# Fitting a minibinder to integration host factor

A leucine sits on a β-strand of integration host factor, offering a hydrophobic side chain amid small alanines and polar and charged neighbours. This bacterial protein is our target, and its designed partner is a helical minibinder of 86 residues. Every structure and outcome here comes from computational modelling of the complex, and none has been measured.

Target sequence: MNIVDADLATLRKAAKRGRVRSEETQQLIDTIDALETGEAKAVLLGRGENGEKVRARVAYAAKIVGKPLQIALASDRVLFALKEVKRRRGRPRKNS

Starting binder: MSRRALFNEIEARAWLLSYALEGEADAGSRRMRRIKRKVRAIIRAASRGRGVRRIMRLLKRLERQVDPEYDGRLRAMMALAAQIMQ

Computed backbone of the complex, before any changes:
Amino acid sequence: MNIVDADLATLRKAAKRGRVRSEETQQLIDTIDALETGEAKAVLLGRGENGEKVRARVAYAAKIVGKPLQIALASDRVLFALKEVKRRRGRPRKNS
Amino acid sequence: MSRRALFNEIEARAWLLSYALEGEADAGSRRMRRIKRKVRAIIRAASRGRGVRRIMRLLKRLERQVDPEYDGRLRAMMALAAQIMQ
Repeated sequence: MNIVDADLATLRKAAKRGRVRSEETQQLIDTIDALETGEAKAVLLGRGENGEKVRARVAYAAKIVGKPLQIALASDRVLFALKEVKRRRGRPRKNS
Repeated sequence: MSRRALFNEIEARAWLLSYALEGEADAGSRRMRRIKRKVRAIIRAASRGRGVRRIMRLLKRLERQVDPEYDGRLRAMMALAAQIMQ
């Protein structure tokens, strides 16, 4: 009896309908997880690469990591950095 | 680095400056809107790969208007613009 082949194909087809994290997304997750304040990274866009798709992938990875990013789609790259939160303008912050 | 690549680096840094300014406590003020408009003008010119003298003029104006903590970012963009002008 060769039961395994048919059942495995059906199970793999059903599993592929789920949202499975790609290798590209995992690489972005690892990069964002290691990202430090004041550091910026970029995904360089090759010819024909859809920058909007890459931007969305970065945003998704940031959501998974739980770090708020600032993300920009520039002409040849998608830029990302940790979102900077500032309380005041450039005046001294010591307010006694 | 090619002329186009220098413009792309300016564009990238100007985008990051724009997002840093979004985090300011006075991000909605008239002063900040004027600053952001200059940053957007730099982004647009750099994206088109032209207007380097306008970019330099805008950067020098910004240096006088933004908090000193941004001076390093502005000067990095000025250095890139100067390379284009050589």

In the starting model, the binder lays its first helix along the target between Gln70 and Leu79, with further contacts from its second and fourth helices. Each round mutates the current lead, meaning the best design so far, and is judged against it.

## Round 1: p.Arg73Val

What's the binding verdict on p.Arg73Val? Unfavorable: binding is predicted to weaken.

Arg73, in the binder's fourth helix, forms a salt bridge with target Glu84. Valine is short and uncharged, so it cannot supply that pairing, and the variant has no reliably modelled position on the target. The missing charge is a plausible cause. The starting design remains the current lead.

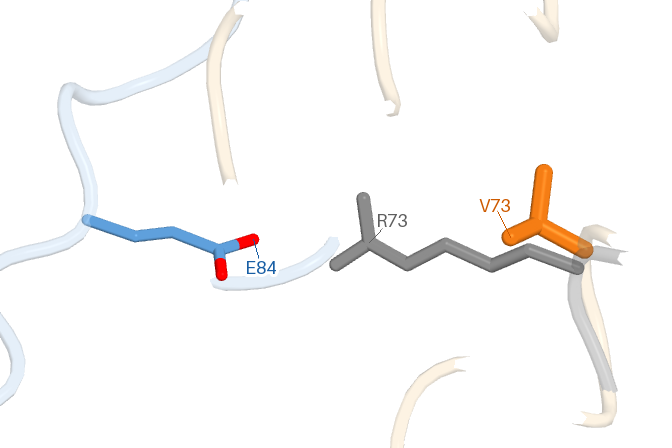
The p.Arg73Val variant is laid onto the earlier pose near target Glu84, with the old side chain gray, the new one orange and the target residue blue. Throughout, dashed lines are the polar contacts of just the one model drawn; the text follows the consensus of the predictions, so the two can differ.

## Round 2: p.Trp15Ile

Is p.Trp15Ile harmful or helpful? Helpful, according to the prediction.

In the binder's first helix, Trp15 rests against target Ala72, whereas isoleucine meets target Leu79. A compact, branched hydrocarbon may fit this leucine-bearing surface better than a broad indole ring does. The variant becomes the current lead, and Ile15 is carried forward.

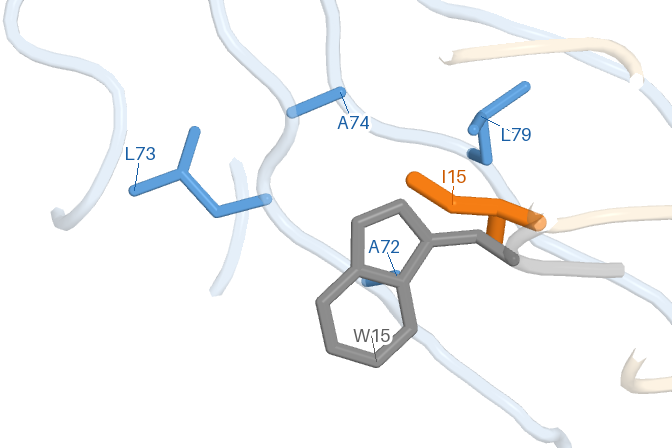
The p.Trp15Ile mutation is shown with target Ala72, Leu73, Ala74 and Leu79.

## Round 3: p.Asp67Glu

How does the p.Asp67Glu variant compare with the current lead in predicted affinity? It matches it closely.

Binder residue 67 lies in a loop and makes no lasting contact with the target in either form. Adding a methylene group while keeping the negative charge seems to matter little here, and the mutation is not kept.

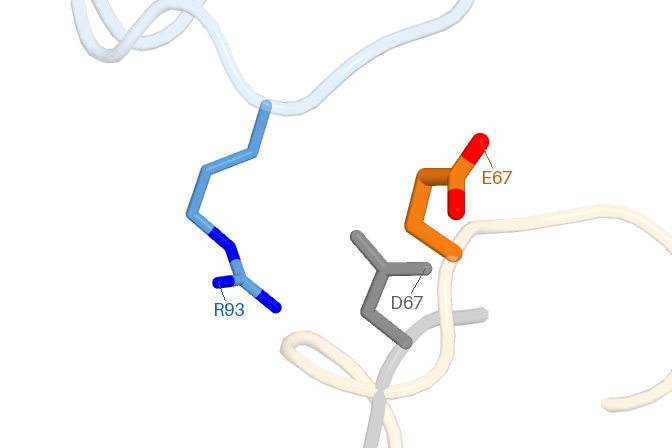
The p.Asp67Glu mutation is shown with target Arg93.

## Round 4: p.Ser47Arg

What's the verdict on p.Ser47Arg? Strongly unfavorable: the model predicts much weaker binding.

Ser47, in the binder's second helix, only grazes target Ser75, and arginine does no more. The binder shifts, however. Its Leu16 gains contact with target Gln70, Ile71 and Ala72, while its Ile15 leaves target Leu79 and its Ala25 leaves target Arg88. In this setting, the long side chain appears to disturb the fit without finding a partner of its own. The current lead stands.

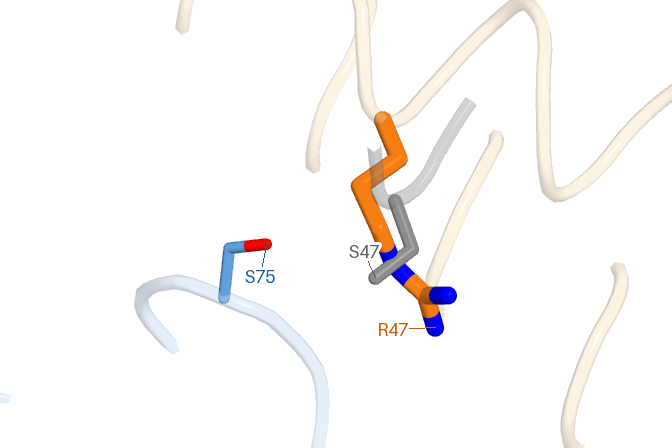
The p.Ser47Arg mutation is shown with target Ser75.

## Round 5: p.Glu11Phe

Does p.Glu11Phe harm or help? It does great harm, by the model's estimate.

Glu11, in the binder's first helix, lies against target Ala74 and Ser75 and hydrogen-bonds to both the backbone and the side chain of that serine. A phenyl ring cannot replace those bonds, which may be why the variant finds no dependable placement. Glu11 stays.

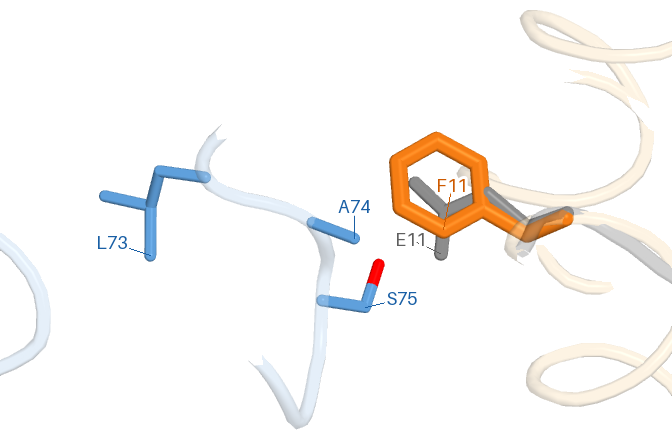
The p.Glu11Phe variant is laid onto the earlier pose beside target Leu73, Ala74 and Ser75.

## Round 6: p.Ile15Val and p.Leu16Ser

How does a variant with p.Ile15Val and p.Leu16Ser measure up to the current lead? Its predicted affinity falls far short.

Binder Ile15 and Leu16 both press on target Leu79, and Leu16 also reaches target Ala40. Valine shortens one side chain, while serine makes the other small and polar. The resulting complex is too uncertain to read contacts from. Thinner hydrophobic cover over Leu79 is a likely cause, though the blame cannot be divided between the mutations. Neither is kept.

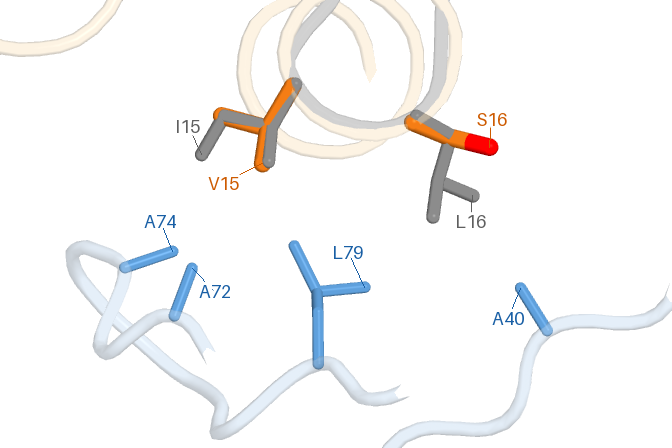
The variant with p.Ile15Val and p.Leu16Ser is laid onto the earlier pose beside target Ala40, Ala72, Ala74 and Leu79.

## Round 7: p.Ala12Thr and p.Ile15Val

What's the binding verdict on p.Ala12Thr together with p.Ile15Val? Very unfavorable: much weaker binding is expected.

Ala12, in the binder's first helix, tucks against target Arg77 and Leu79, about a turn from binder Ile15. Threonine adds bulk and a hydroxyl group there, and it favors helices less than alanine does. The model cannot place this variant with confidence. Valine appears in both this round and the previous one, but never alone, so its own effect is unknown. The current lead is unchanged.

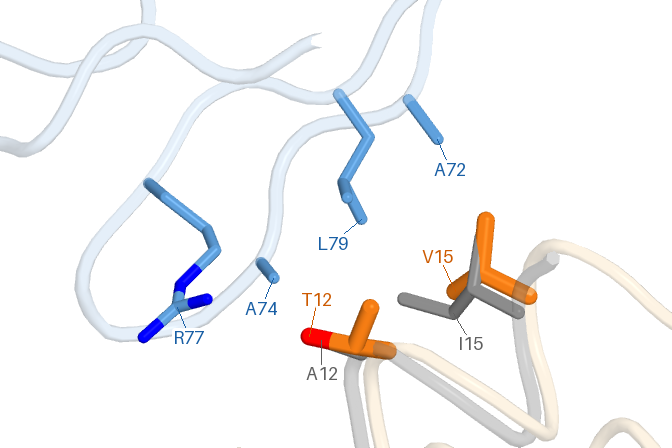
The p.Ala12Thr and p.Ile15Val mutations are shown with target Ala72, Ala74, Arg77 and Leu79.

## Round 8: p.Ala12Gly

Is p.Ala12Gly harmful or helpful? Very harmful, the prediction suggests.

Without its methyl group, binder residue 12 gives up its snug contact with target Arg77 and Leu79 and merely brushes Ala72, Ala74 and Leu79. The binder moves, parting its Ile15 from target Leu79 and its Ala25 from target Arg88. Binder Leu16 picks up target Gln70 and Ala72, but binder Glu69 ends up near the like-charged target Glu84. Glycine probably both leaves a gap and loosens the helix. Ala12 is retained.

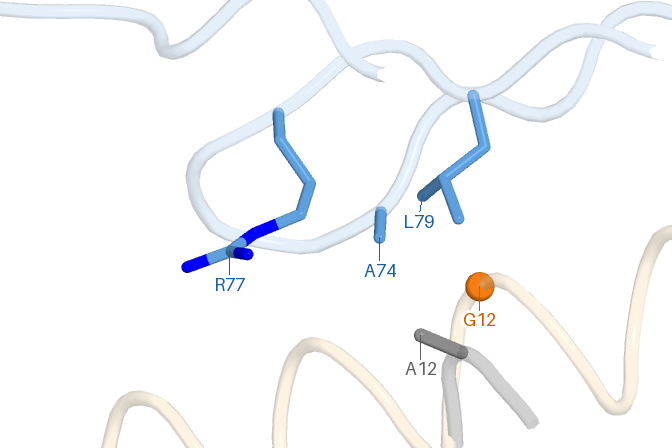
The p.Ala12Gly mutation is shown with target Ala74, Arg77 and Leu79.

## Round 9: p.Ile15Met and p.Ala25Arg

How does the pairing of p.Ile15Met and p.Ala25Arg compare with the current lead? It falls short in computed affinity.

Binder Met15 lies against target Ala72, Leu73 and Ala74 instead of Leu79. In the loop after the binder's first helix, Ala25 touches target Arg87 and Arg88 and shares a backbone hydrogen bond with Arg87. Arg25 keeps only the Arg88 contact and brings positive charge to an already basic stretch. Either change could explain the decline, and both are dropped.

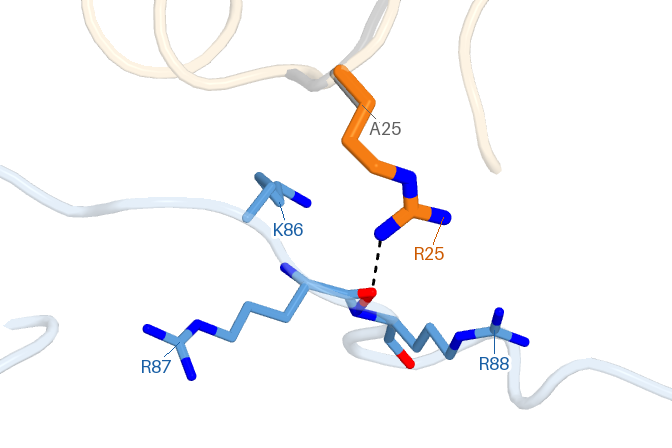
The p.Ala25Arg mutation is shown with target Lys86, Arg87 and Arg88, with the old binder laid onto the new pose.

## Round 10: p.Ala25Pro and p.Ser47Arg

What's the verdict on p.Ala25Pro combined with p.Ser47Arg? Favorable: binding is predicted to strengthen.

The binder settles into a different position. Its Pro25 gives up alanine's contacts with target Arg87 and Arg88 and only skims Lys86. Its Arg47 hydrogen-bonds to the backbone of target Leu73, where serine offered just a glancing touch on target Ser75.

The same arginine fares very badly by itself in round 4, so its value depends on context. Proline may restrict the loop in a way that lets arginine reach the target strand, although proline is not tested alone. Both mutations join the current lead.

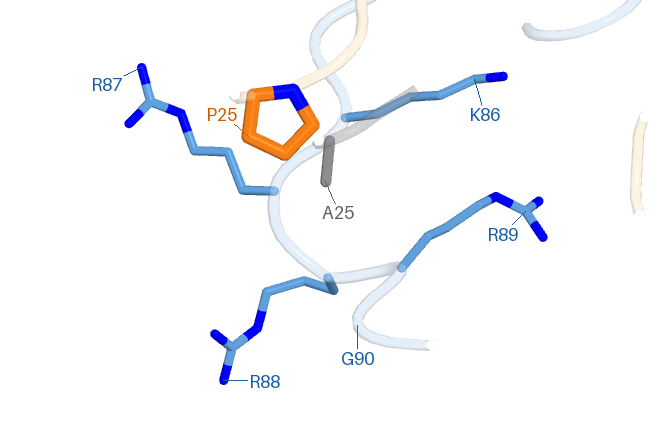
The p.Ala25Pro mutation is shown with the target stretch from Lys86 to Gly90.

## Round 11: p.Asn8Ser and p.Arg64Glu

Are p.Asn8Ser and p.Arg64Glu harmful or helpful together? Severely harmful, as modelled.

Asn8, in the binder's first helix, sits against target Asp76 and hydrogen-bonds to it. Arg64, in the third helix, has no regular target partner. No trustworthy arrangement emerges for the variant. Serine may be too short to preserve the bond, but the charge reversal could also contribute. Neither mutation is carried forward.

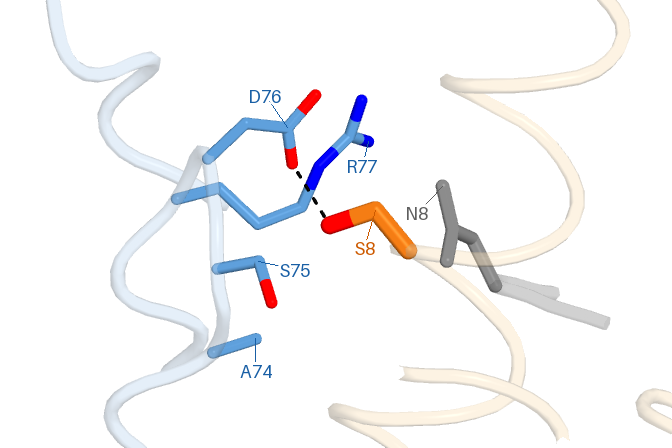
The p.Asn8Ser mutation is shown with target Ala74, Ser75, Asp76 and Arg77.

## Round 12: p.Asn8Met

How does the p.Asn8Met variant compare with the current lead? It falls far below it in predicted affinity.

Methionine touches target Ser75 and Asp76 but loses asparagine's hydrogen bond to Asp76. Farther along the helix, binder Tyr19 loses its bond to the backbone of target Ala72. This polar turn of the target seems to prefer a hydrogen-bonding partner to a greasy one. Asn8 stays.

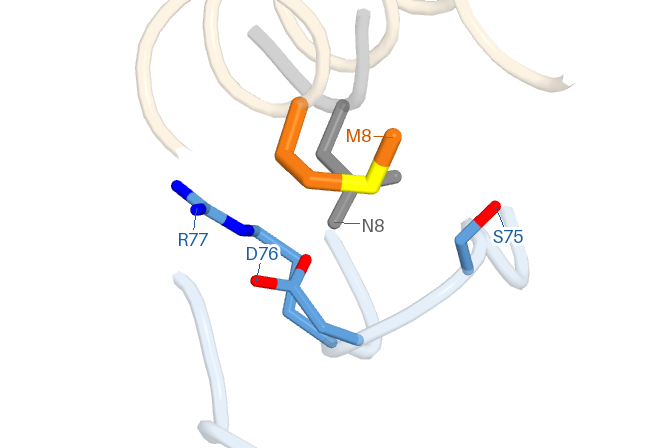
The p.Asn8Met mutation is shown with target Ser75, Asp76 and Arg77.

## Round 13: p.Glu9Gln

What's the binding verdict on p.Glu9Gln? Sharply unfavorable: computed binding is much weaker.

Glu9, in the binder's first helix, forms a salt bridge with target Arg77. With glutamine, the bridge disappears and the binder shifts, leaving Gln9 in faint contact with target Asp7, Leu8 and Ala9. Binder Ala12 also loses target Arg77. Since glutamine has nearly the shape of glutamate, the charge is probably what holds the helix in register. The current lead keeps Glu9.

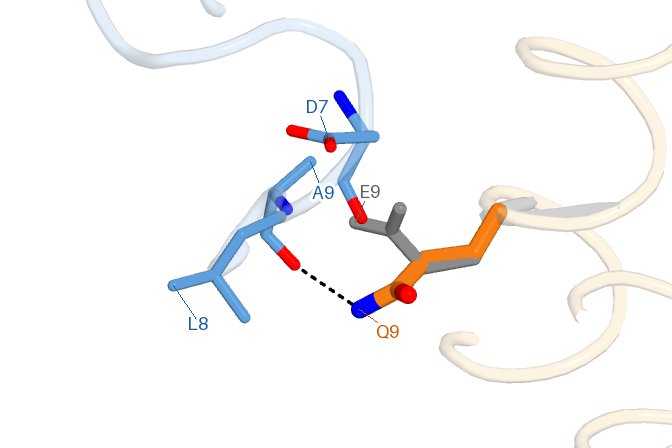
The p.Glu9Gln mutation is shown with target Asp7, Leu8 and Ala9, with the old binder laid onto the new pose.

## Round 14: p.Glu24Trp

Is p.Glu24Trp harmful or helpful? Neither, as far as the prediction can tell.

The binder's loop residue Glu24 makes only slight contact with target Lys86, whereas tryptophan leans on Lys86, Arg88 and Arg89. As the binder repositions, its Pro25 meets target Arg88 and its Pro68 meets target Arg93, but its Tyr70 loses a hydrogen bond to target Lys86. The gains and the loss may cancel, so added contact is no guarantee of progress. The mutation is not kept.

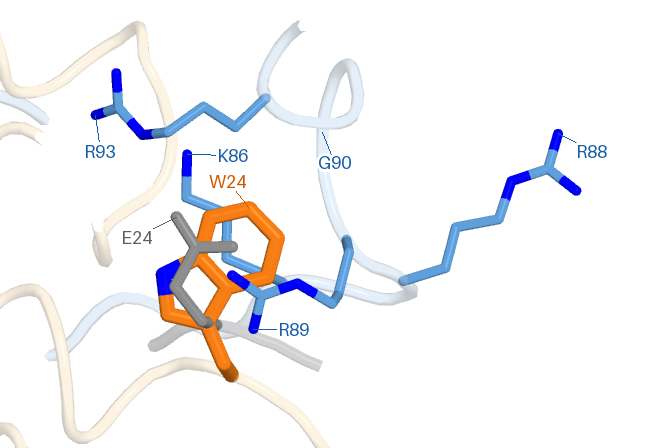
The p.Glu24Trp mutation is shown with target Lys86, Arg88, Arg89, Gly90 and Arg93.

## Round 15: p.Tyr19Phe

How does the p.Tyr19Phe variant compare with the current lead in predicted affinity? It outperforms it by a wide margin.

Tyr19, in the binder's first helix, contacts target Gln70 and hydrogen-bonds to the backbone of Ile71 and Ala72. Phenylalanine lacks the hydroxyl and gives up those bonds. It nestles against target Gln70, Ile71, Ala72, Leu79 and Phe80, while its own backbone bonds to Gln70. Removing the polar tip seems to let the ring settle into a largely hydrophobic patch. This variant becomes the current lead.

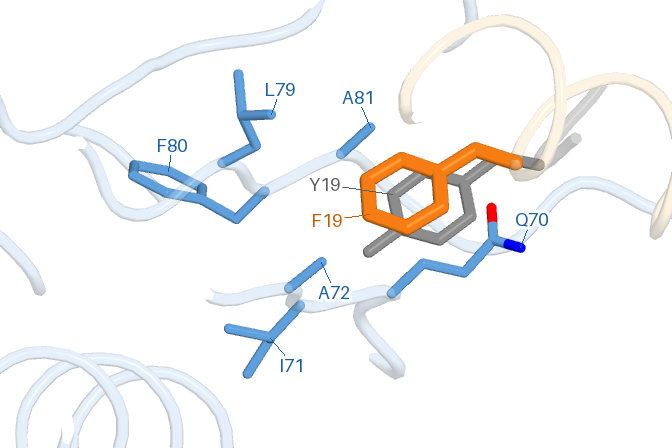
The p.Tyr19Phe mutation is shown with target Gln70, Ile71, Ala72, Leu79, Phe80 and Ala81.

## Round 16: p.Asp67Glu

What's the verdict on p.Asp67Glu in this new background? Indifferent: no real change in binding is predicted.

Binder Asp67 still has no persistent partner, while the longer glutamate now reaches target Arg89. That contact brings no evident benefit, perhaps because it joins flexible loops. The current lead keeps Asp67.

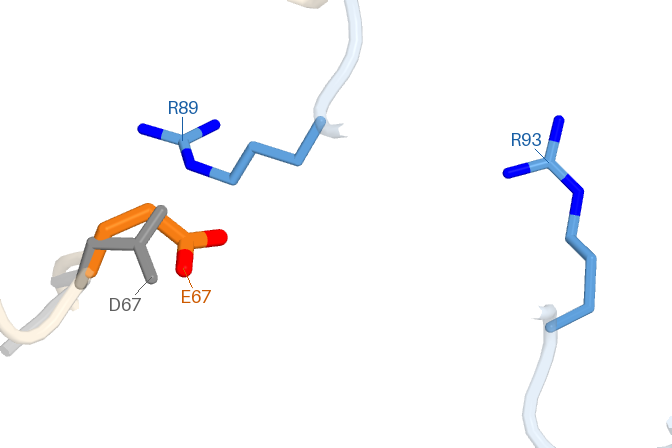
The p.Asp67Glu mutation is shown with target Arg89 and Arg93.

## The design with p.Trp15Ile, p.Tyr19Phe, p.Ala25Pro and p.Ser47Arg

The best design overall is the one from round 15. It ranks far above the start in predicted binding, and its interface is modelled with confidence.

Final binder: MSRRALFNEIEARAILLSFALEGEPDAGSRRMRRIKRKVRAIIRAARRGRGVRRIMRLLKRLERQVDPEYDGRLRAMMALAAQIMQ

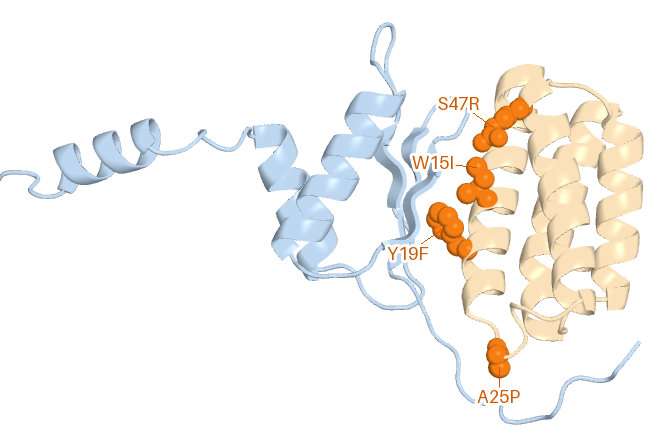
The whole final complex is shown with the target pale blue, the binder pale orange and the side chains that differ from the start as orange spheres.

So what does this target want from a binder? The predictions favor a helix with a closely fitted hydrophobic face over target Leu79, made of binder Ala12, Ile15, Leu16 and Phe19. They prefer alanine to glycine at position 12, isoleucine to tryptophan at 15, and a ring without a hydroxyl at 19.

Beside that face, they favor specific polar partners: binder Asn8 for target Asp76, a negatively charged Glu9 for target Arg77, and a hydrogen-bonding Glu11 for target Ser75. At the edge of the final model, binder Gly23 and Tyr70 hydrogen-bond to target Lys86, while binder Glu24 and Glu69 form salt bridges with it. Arginine is preferred to valine at binder position 73, and Arg47, which reaches the backbone of target Leu73, is favored only in the company of Pro25.

The predictions argue against making the polar anchors hydrophobic, neutralizing binder Glu9 or thinning the cover over target Leu79. They also show little reward for simply adding contact with the target's arginine-rich tail.